Biochemist: What is the target?

Structural biologist: It is the UPF0235 protein OEU56_23495 from Rhodospirillales, or possibly one domain of it.

Biochemist: The starting binder is a minibinder of 67 residues, and these are the two chains.

Target: MAGTNQSPFSSSTTGLRVALRLQPGARRAGVEGLGELADGTVVLKVRVTEPPEGGKANTALVKLLAKTWKLPKTTIGIVAGHGQRQKTLLISGDPAVLETRLESWLAGVGGGRR

Starting binder: SEIILELFRIFLENNKDDPDFREKAGRFISLLLRIVALAGASESEIEDIFVKLIDIIYDYDYDYDDD

Structure prediction before any mutation:
């Protein structure tokens, strides 16, 4: 098996899925980098300053990522984990185009942060 | 889920003249997905709803693309 293909991004027929871990209520907002769950799942680690209550952190997450990826907010939806730190997003669009763009962006993030 | 789609159509109609229309639509989509998740929808069901919401906003924007 090729062990080098672990990514927080995975294609679906409707777009690109993103495995993510959100930290609400952080001192600073931003993308931390990649992390790994206990089962080996690779996730994108993201912080927002907003609290988790009332969906505020989720709203901030989508806004932050839309700005980061230069994508319309309407194309980014949380499809799992709304009340949990571990989330799955779907980015609606051409899966191949999105994967190329976001993997290129990810290569530029730097993997030194957890 | 048909109720969620209808709420979105009503939202779009009520906000069609707002210059922040697309930003507000994105936030409303996020709210709707959270609501269906709280109601017990599976990840697959939520994904299907999200795609349908995206389809609705494209159809609603036909004025500047088609006509």

Where is the site?

Structural biologist: It centres on the target's strand from Ile76 to Ala80, with Arg17, Thr88, Leu90 and Ser92 on other strands. Thr59, Val62, Lys63 and Lys73 to Thr75 lie in helices, and Thr14 and His82 in loops. All structures and outcomes here come from computation, not from experiment. Each candidate is built on the best design so far, the template, and compared with it. At the outset that is the starting binder, which has no reliable predicted position on the target.

Biochemist: What does I29M do, in the binder's second helix?

Structural biologist: It is predicted to impair binding. Methionine is as nonpolar as isoleucine but unbranched and more flexible. Neither version docks convincingly, so there are no dependable contacts to explain the drop, and Ile29 stays.

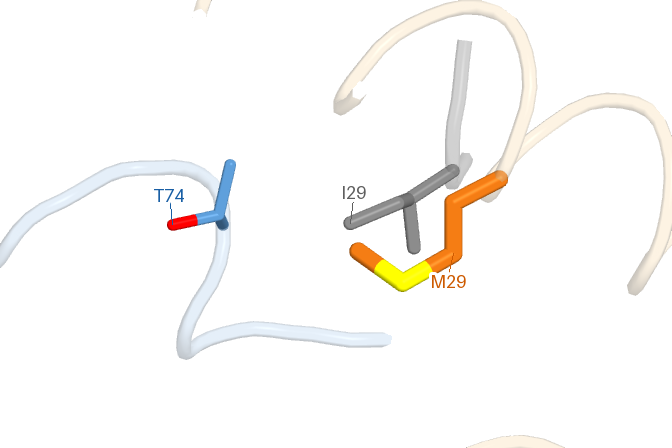
The I29M swap near target Thr74, with the old side chain in gray, the new one in orange and target residues in blue. Throughout, dashed lines are the polar contacts of just the one model drawn; only those that persist from model to model count as bonds in the text.

Biochemist: What about G26A and S30I in the second helix, together with V51W in the third?

Structural biologist: That candidate is a poorer predicted binder. All three swaps add nonpolar bulk, and S30I also removes a hydroxyl. The binder's placement remains uncertain, and no single swap can be blamed.

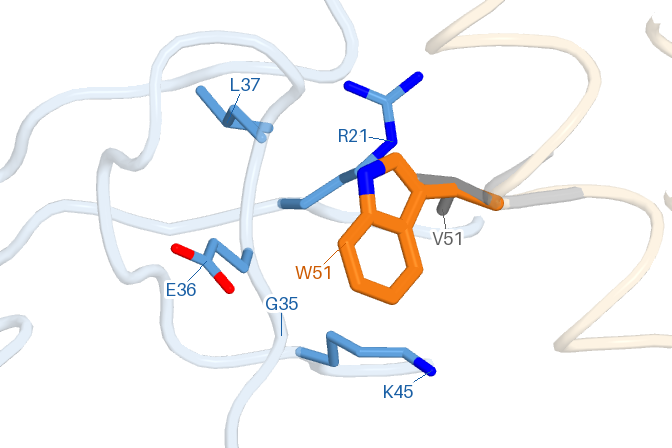
The V51W swap, with target Arg21, Gly35, Glu36, Leu37 and Lys45.

Biochemist: And L33H, in the second helix?

Structural biologist: The candidate is predicted to bind more weakly. A polar ring replaces an aliphatic side chain that suits helices well, but with no trustworthy complex for either, the cause is unclear. The template keeps Leu33.

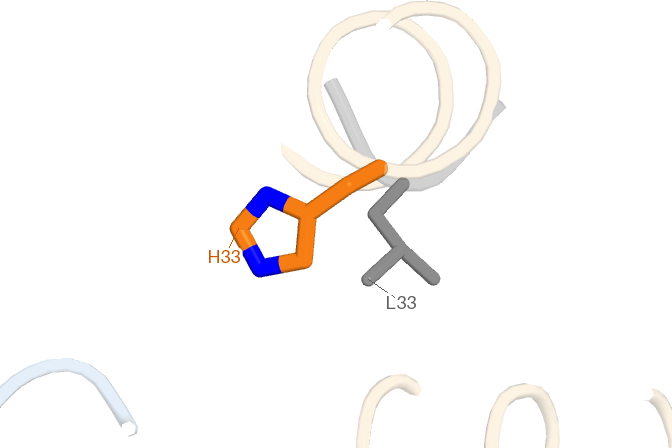
The L33H swap, with no target residue close enough to be drawn.

Biochemist: How do G26N, S30I and A37Y fare together?

Structural biologist: They make a poorer predicted binder. They put an amide, a branched hydrocarbon and an aromatic ring along the second helix, and the binder still finds no definite place on the target. Their effects cannot be separated, and none is kept.

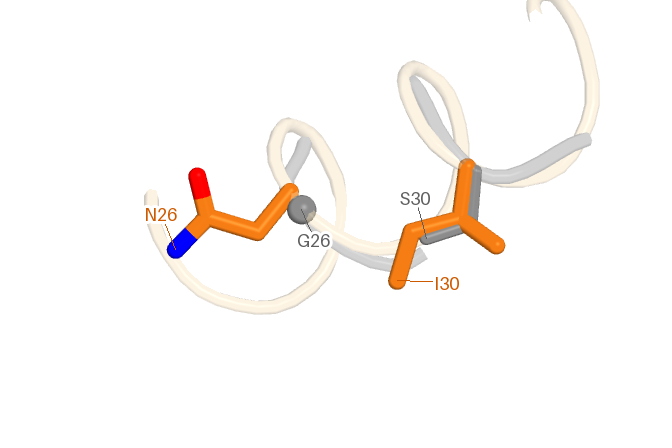
The G26N and S30I swaps, with no target residue close enough to be drawn.

Biochemist: What happens with L33I?

Structural biologist: This swap is predicted to impair binding. Isoleucine matches leucine in size but branches closer to the backbone, which helices tolerate less well. That might matter, though the docking is too uncertain to offer an explanation.

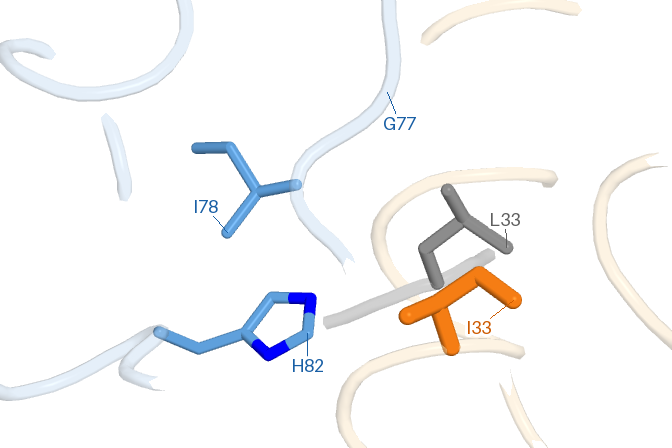
The L33I swap, with target Gly77, Ile78 and His82.

Biochemist: And E47H, in the third helix?

Structural biologist: With histidine there, the binder is predicted to bind more weakly. It loses a negative charge, but neither side chain has an identifiable partner on the target at this stage. The starting sequence remains the template.

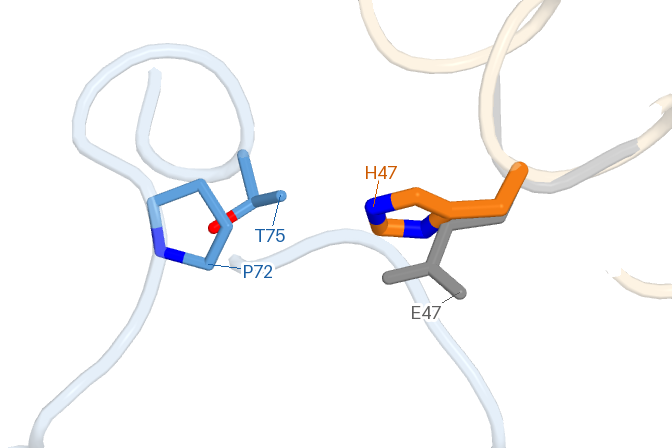
The E47H swap, with target Pro72 and Thr75.

Biochemist: What does S30N do, in the second helix?

Structural biologist: It is predicted to improve binding greatly, and this candidate becomes the template. With Ser30 the binder had no settled position. Now it docks in a defined way, and its Asn30 hydrogen-bonds to the backbone of target Ile76 and Ile78.

Asparagine reaches further than serine, and its amide can both donate and accept hydrogen bonds, a good match for the exposed backbone groups of a strand. That probably fixes the helix in place. The isoleucine tried here earlier, in combination with other swaps, has no side-chain group that could do this.

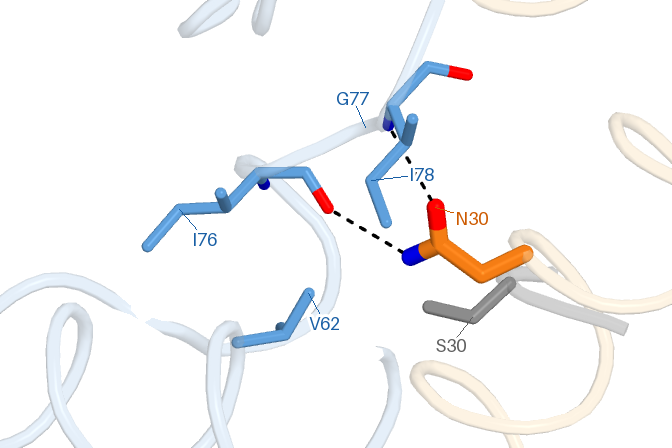
The S30N swap, with target Val62, Ile76, Gly77 and Ile78.

Biochemist: What about F50W, in the third helix?

Structural biologist: It gives a far poorer predicted binder. In the template, the binder's Phe50 lies against target Thr75, Ile76, Gly77, Leu90 and Ser92. Glycine has no side chain, so it leaves room for a flat ring close to the strand. With tryptophan the defined docking is lost, perhaps because the larger ring system does not fit that space.

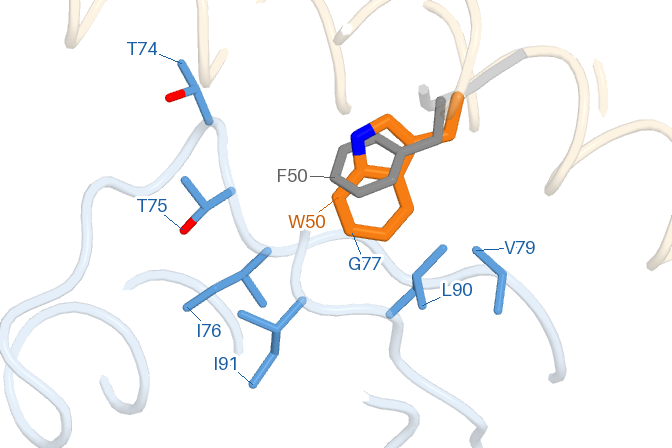
The F50W swap, with target Thr75, Ile76, Gly77 and Leu90 among the surrounding residues.

Biochemist: How does E47L compare with the template?

Structural biologist: It is predicted to bind much more weakly. The binder's Glu47 forms a salt bridge with target Arg17 while resting against Val79 and Leu90. Leucine could in principle offer nonpolar contact, but it cannot pair with arginine, and the complex becomes uncertain. The charge seems to matter, so Glu47 stays.

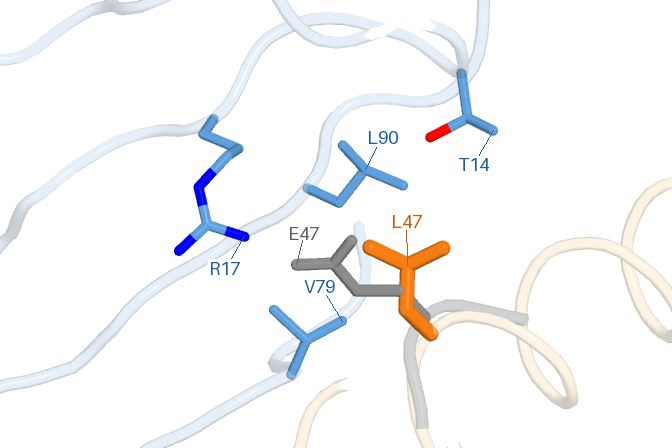
The E47L swap, with target Thr14, Arg17, Val79 and Leu90.

Biochemist: And F50H?

Structural biologist: That is predicted to impair binding severely. Histidine keeps a flat ring, but a smaller and more polar one, and the binder no longer holds a clear position. It probably covers the patch around target Gly77 and Leu90 less well than phenylalanine does.

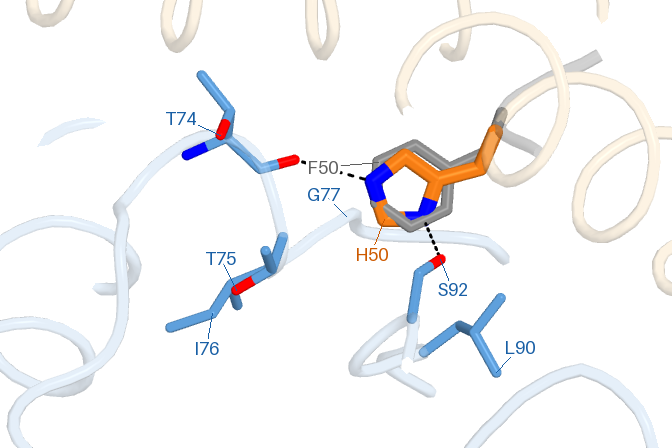
The F50H swap, with target Thr75, Ile76, Gly77, Leu90 and Ser92 among the surrounding residues.

Biochemist: What does F50N give?

Structural biologist: A much poorer predicted binder, with no reliable placement. A small polar amide replaces the ring that spanned the target surface from Thr75 to Leu90. Taken with tryptophan and histidine, this suggests that the spot needs both the size and the nonpolar face of phenylalanine. The template keeps Phe50.

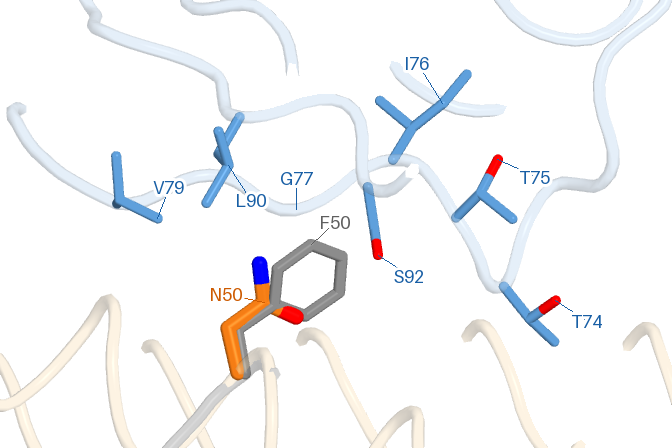
The F50N swap, with target Thr75, Ile76, Gly77, Leu90 and Ser92 among the surrounding residues.

Biochemist: What about E23L, G26Q and L33R, all in the second helix?

Structural biologist: Together they are predicted to impair binding heavily. In the template, the binder's Glu23 lies against target Lys73 and forms a salt bridge with it, Gly26 just grazes Lys73 and Thr74, and Leu33 sits on target Gly77. The candidate removes that charge pair, adds bulk at a close approach and puts a positive charge at a nonpolar contact. Any of these could explain why it stops docking convincingly, and all are dropped.

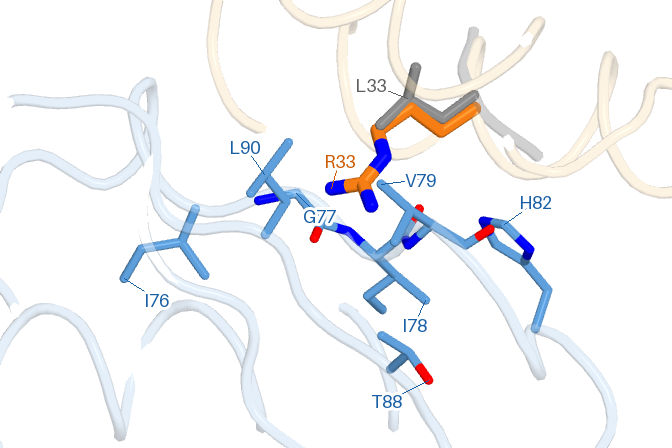
The L33R swap, with target Ile76, Gly77, Ile78, Val79 and His82 among the surrounding residues.

Biochemist: And E43K, in the third helix?

Structural biologist: The candidate is predicted to bind far more weakly. The binder's Glu43 leans on target Val79 and Ala80, whereas the lysine version has no well-defined complex. Glu43 makes no salt bridge, so its contacts do not fully explain this. An added positive charge may be unwelcome near target Arg17. Glu43 stays.

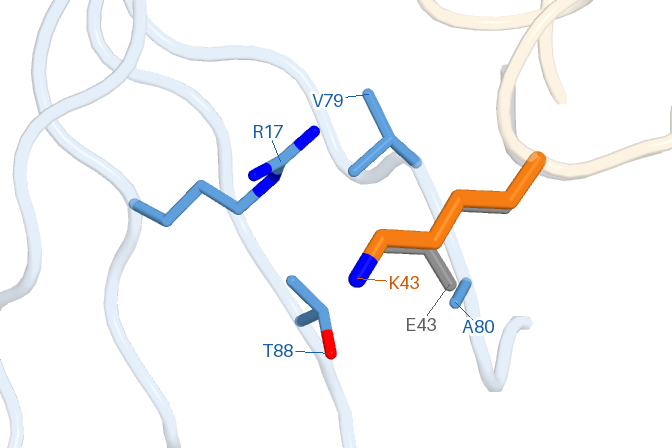
The E43K swap, with target Arg17, Val79, Ala80 and Thr88.

Biochemist: What happens with R27D, in the second helix?

Structural biologist: It yields a much better predicted binder, which becomes the template. The binder's Arg27 rested against target Thr59, while Asp27 forms a salt bridge with target Lys73. Reversing the charge probably helps by replacing a like charge near that lysine with an opposite one. Asp27 sits one helical turn from the binder's Glu23, so both acids can engage the same lysine.

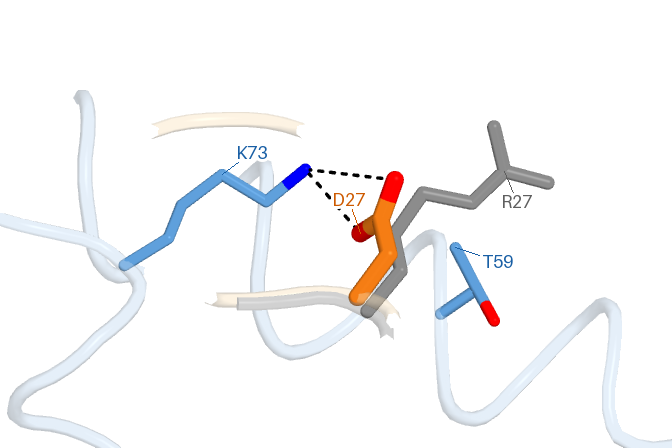
The R27D swap, with target Thr59 and Lys73.

Biochemist: How do G26Y, V51Q and I54Q fare as a set?

Structural biologist: They are predicted to impair binding sharply, and the binder's position becomes doubtful. In the template's second helix, Gly26 skims target Lys73 and Thr74, where a tyrosine may be too large. In the third, Val51 touches target Thr14 and Ile54 touches target Ser92, and glutamines replace these compact nonpolar groups with flexible polar ones. The blame cannot be divided, and the template is unchanged.

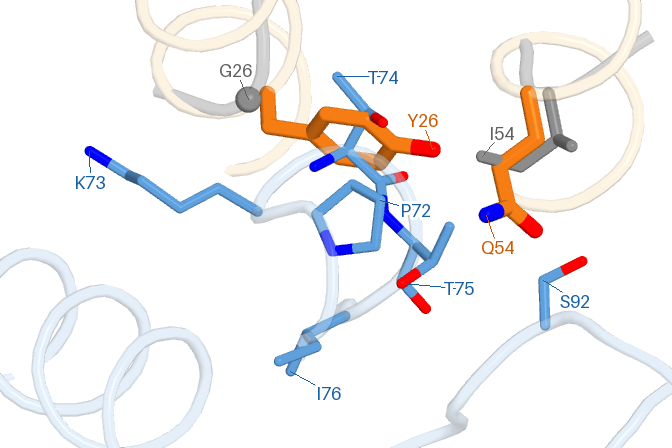
The G26Y and I54Q swaps, with target Lys73, Thr74, Thr75 and Ser92 among the surrounding residues.

Biochemist: And R34E in the second helix, with I46V and I54V in the third?

Structural biologist: That candidate is predicted to bind more tightly, and all three swaps are kept. The binder's Glu34 lies against target His82, as Arg34 did. Val46 keeps the contact that Ile46 made with target Val79 but gives up the one with His82, and Val54 still meets target Ser92. No new contact accounts for the gain. A more negative binder may suit a site bearing arginine and lysines, or the smaller valines may fit more easily, but no swap can be credited alone.

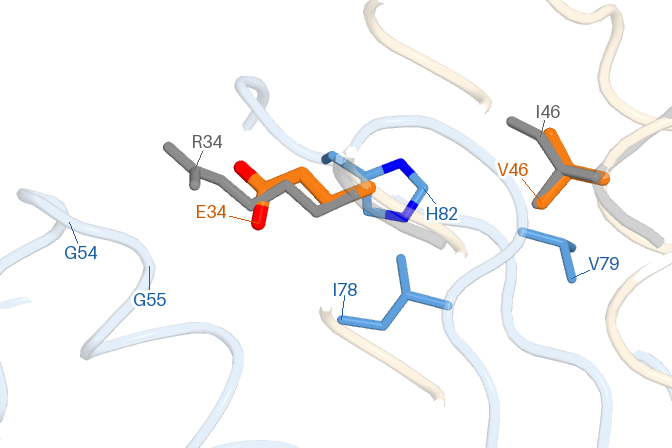
The I46V and R34E swaps, with target Ile78, Val79 and His82 among the surrounding residues.

Biochemist: Which design is best overall?

Structural biologist: The one carrying S30N, R27D, R34E, I46V and I54V. It is a far better predicted binder than the start, and its interface is modelled with confidence.

Final binder: SEIILELFRIFLENNKDDPDFREKAGDFINLLLEIVALAGASESEVEDIFVKLVDIIYDYDYDYDDD

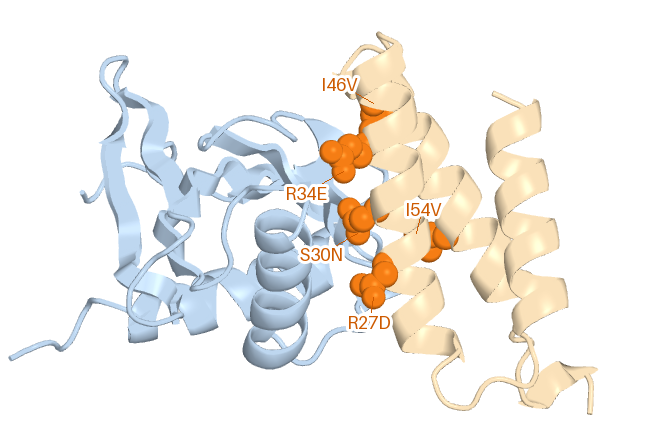
The whole final complex, with the target in pale blue, the binder in pale orange and the side chains that differ from the start as orange spheres.

Biochemist: So what does this target want from a binder?

Structural biologist: The predictions favor two helices laid against the target's Ile76 to Ala80 strand. One supplies an amide, Asn30, to hydrogen-bond with that strand's backbone. The other supplies a nonpolar ring of the right size, Phe50, over target Gly77 and Leu90. Around them, acids meet the target's positive charges: binder Glu23 and Asp27 pair with Lys73, and binder Glu47 with Arg17. Glutamate is also favored over lysine at binder position 43.

Aliphatic side chains complete the modelled interface, with binder Ile29 on target Thr74, Leu33 on Gly77, Val46 on Val79, Val51 on Thr14 and Val54 on Ser92, though their individual contributions are less certain.

The predictions argue against a larger or more polar residue at binder position 50, loss of the acid at 47, and positive charges at 27 or 43. Enlarging the binder's Gly26 also looks risky, although that was only tried alongside other swaps.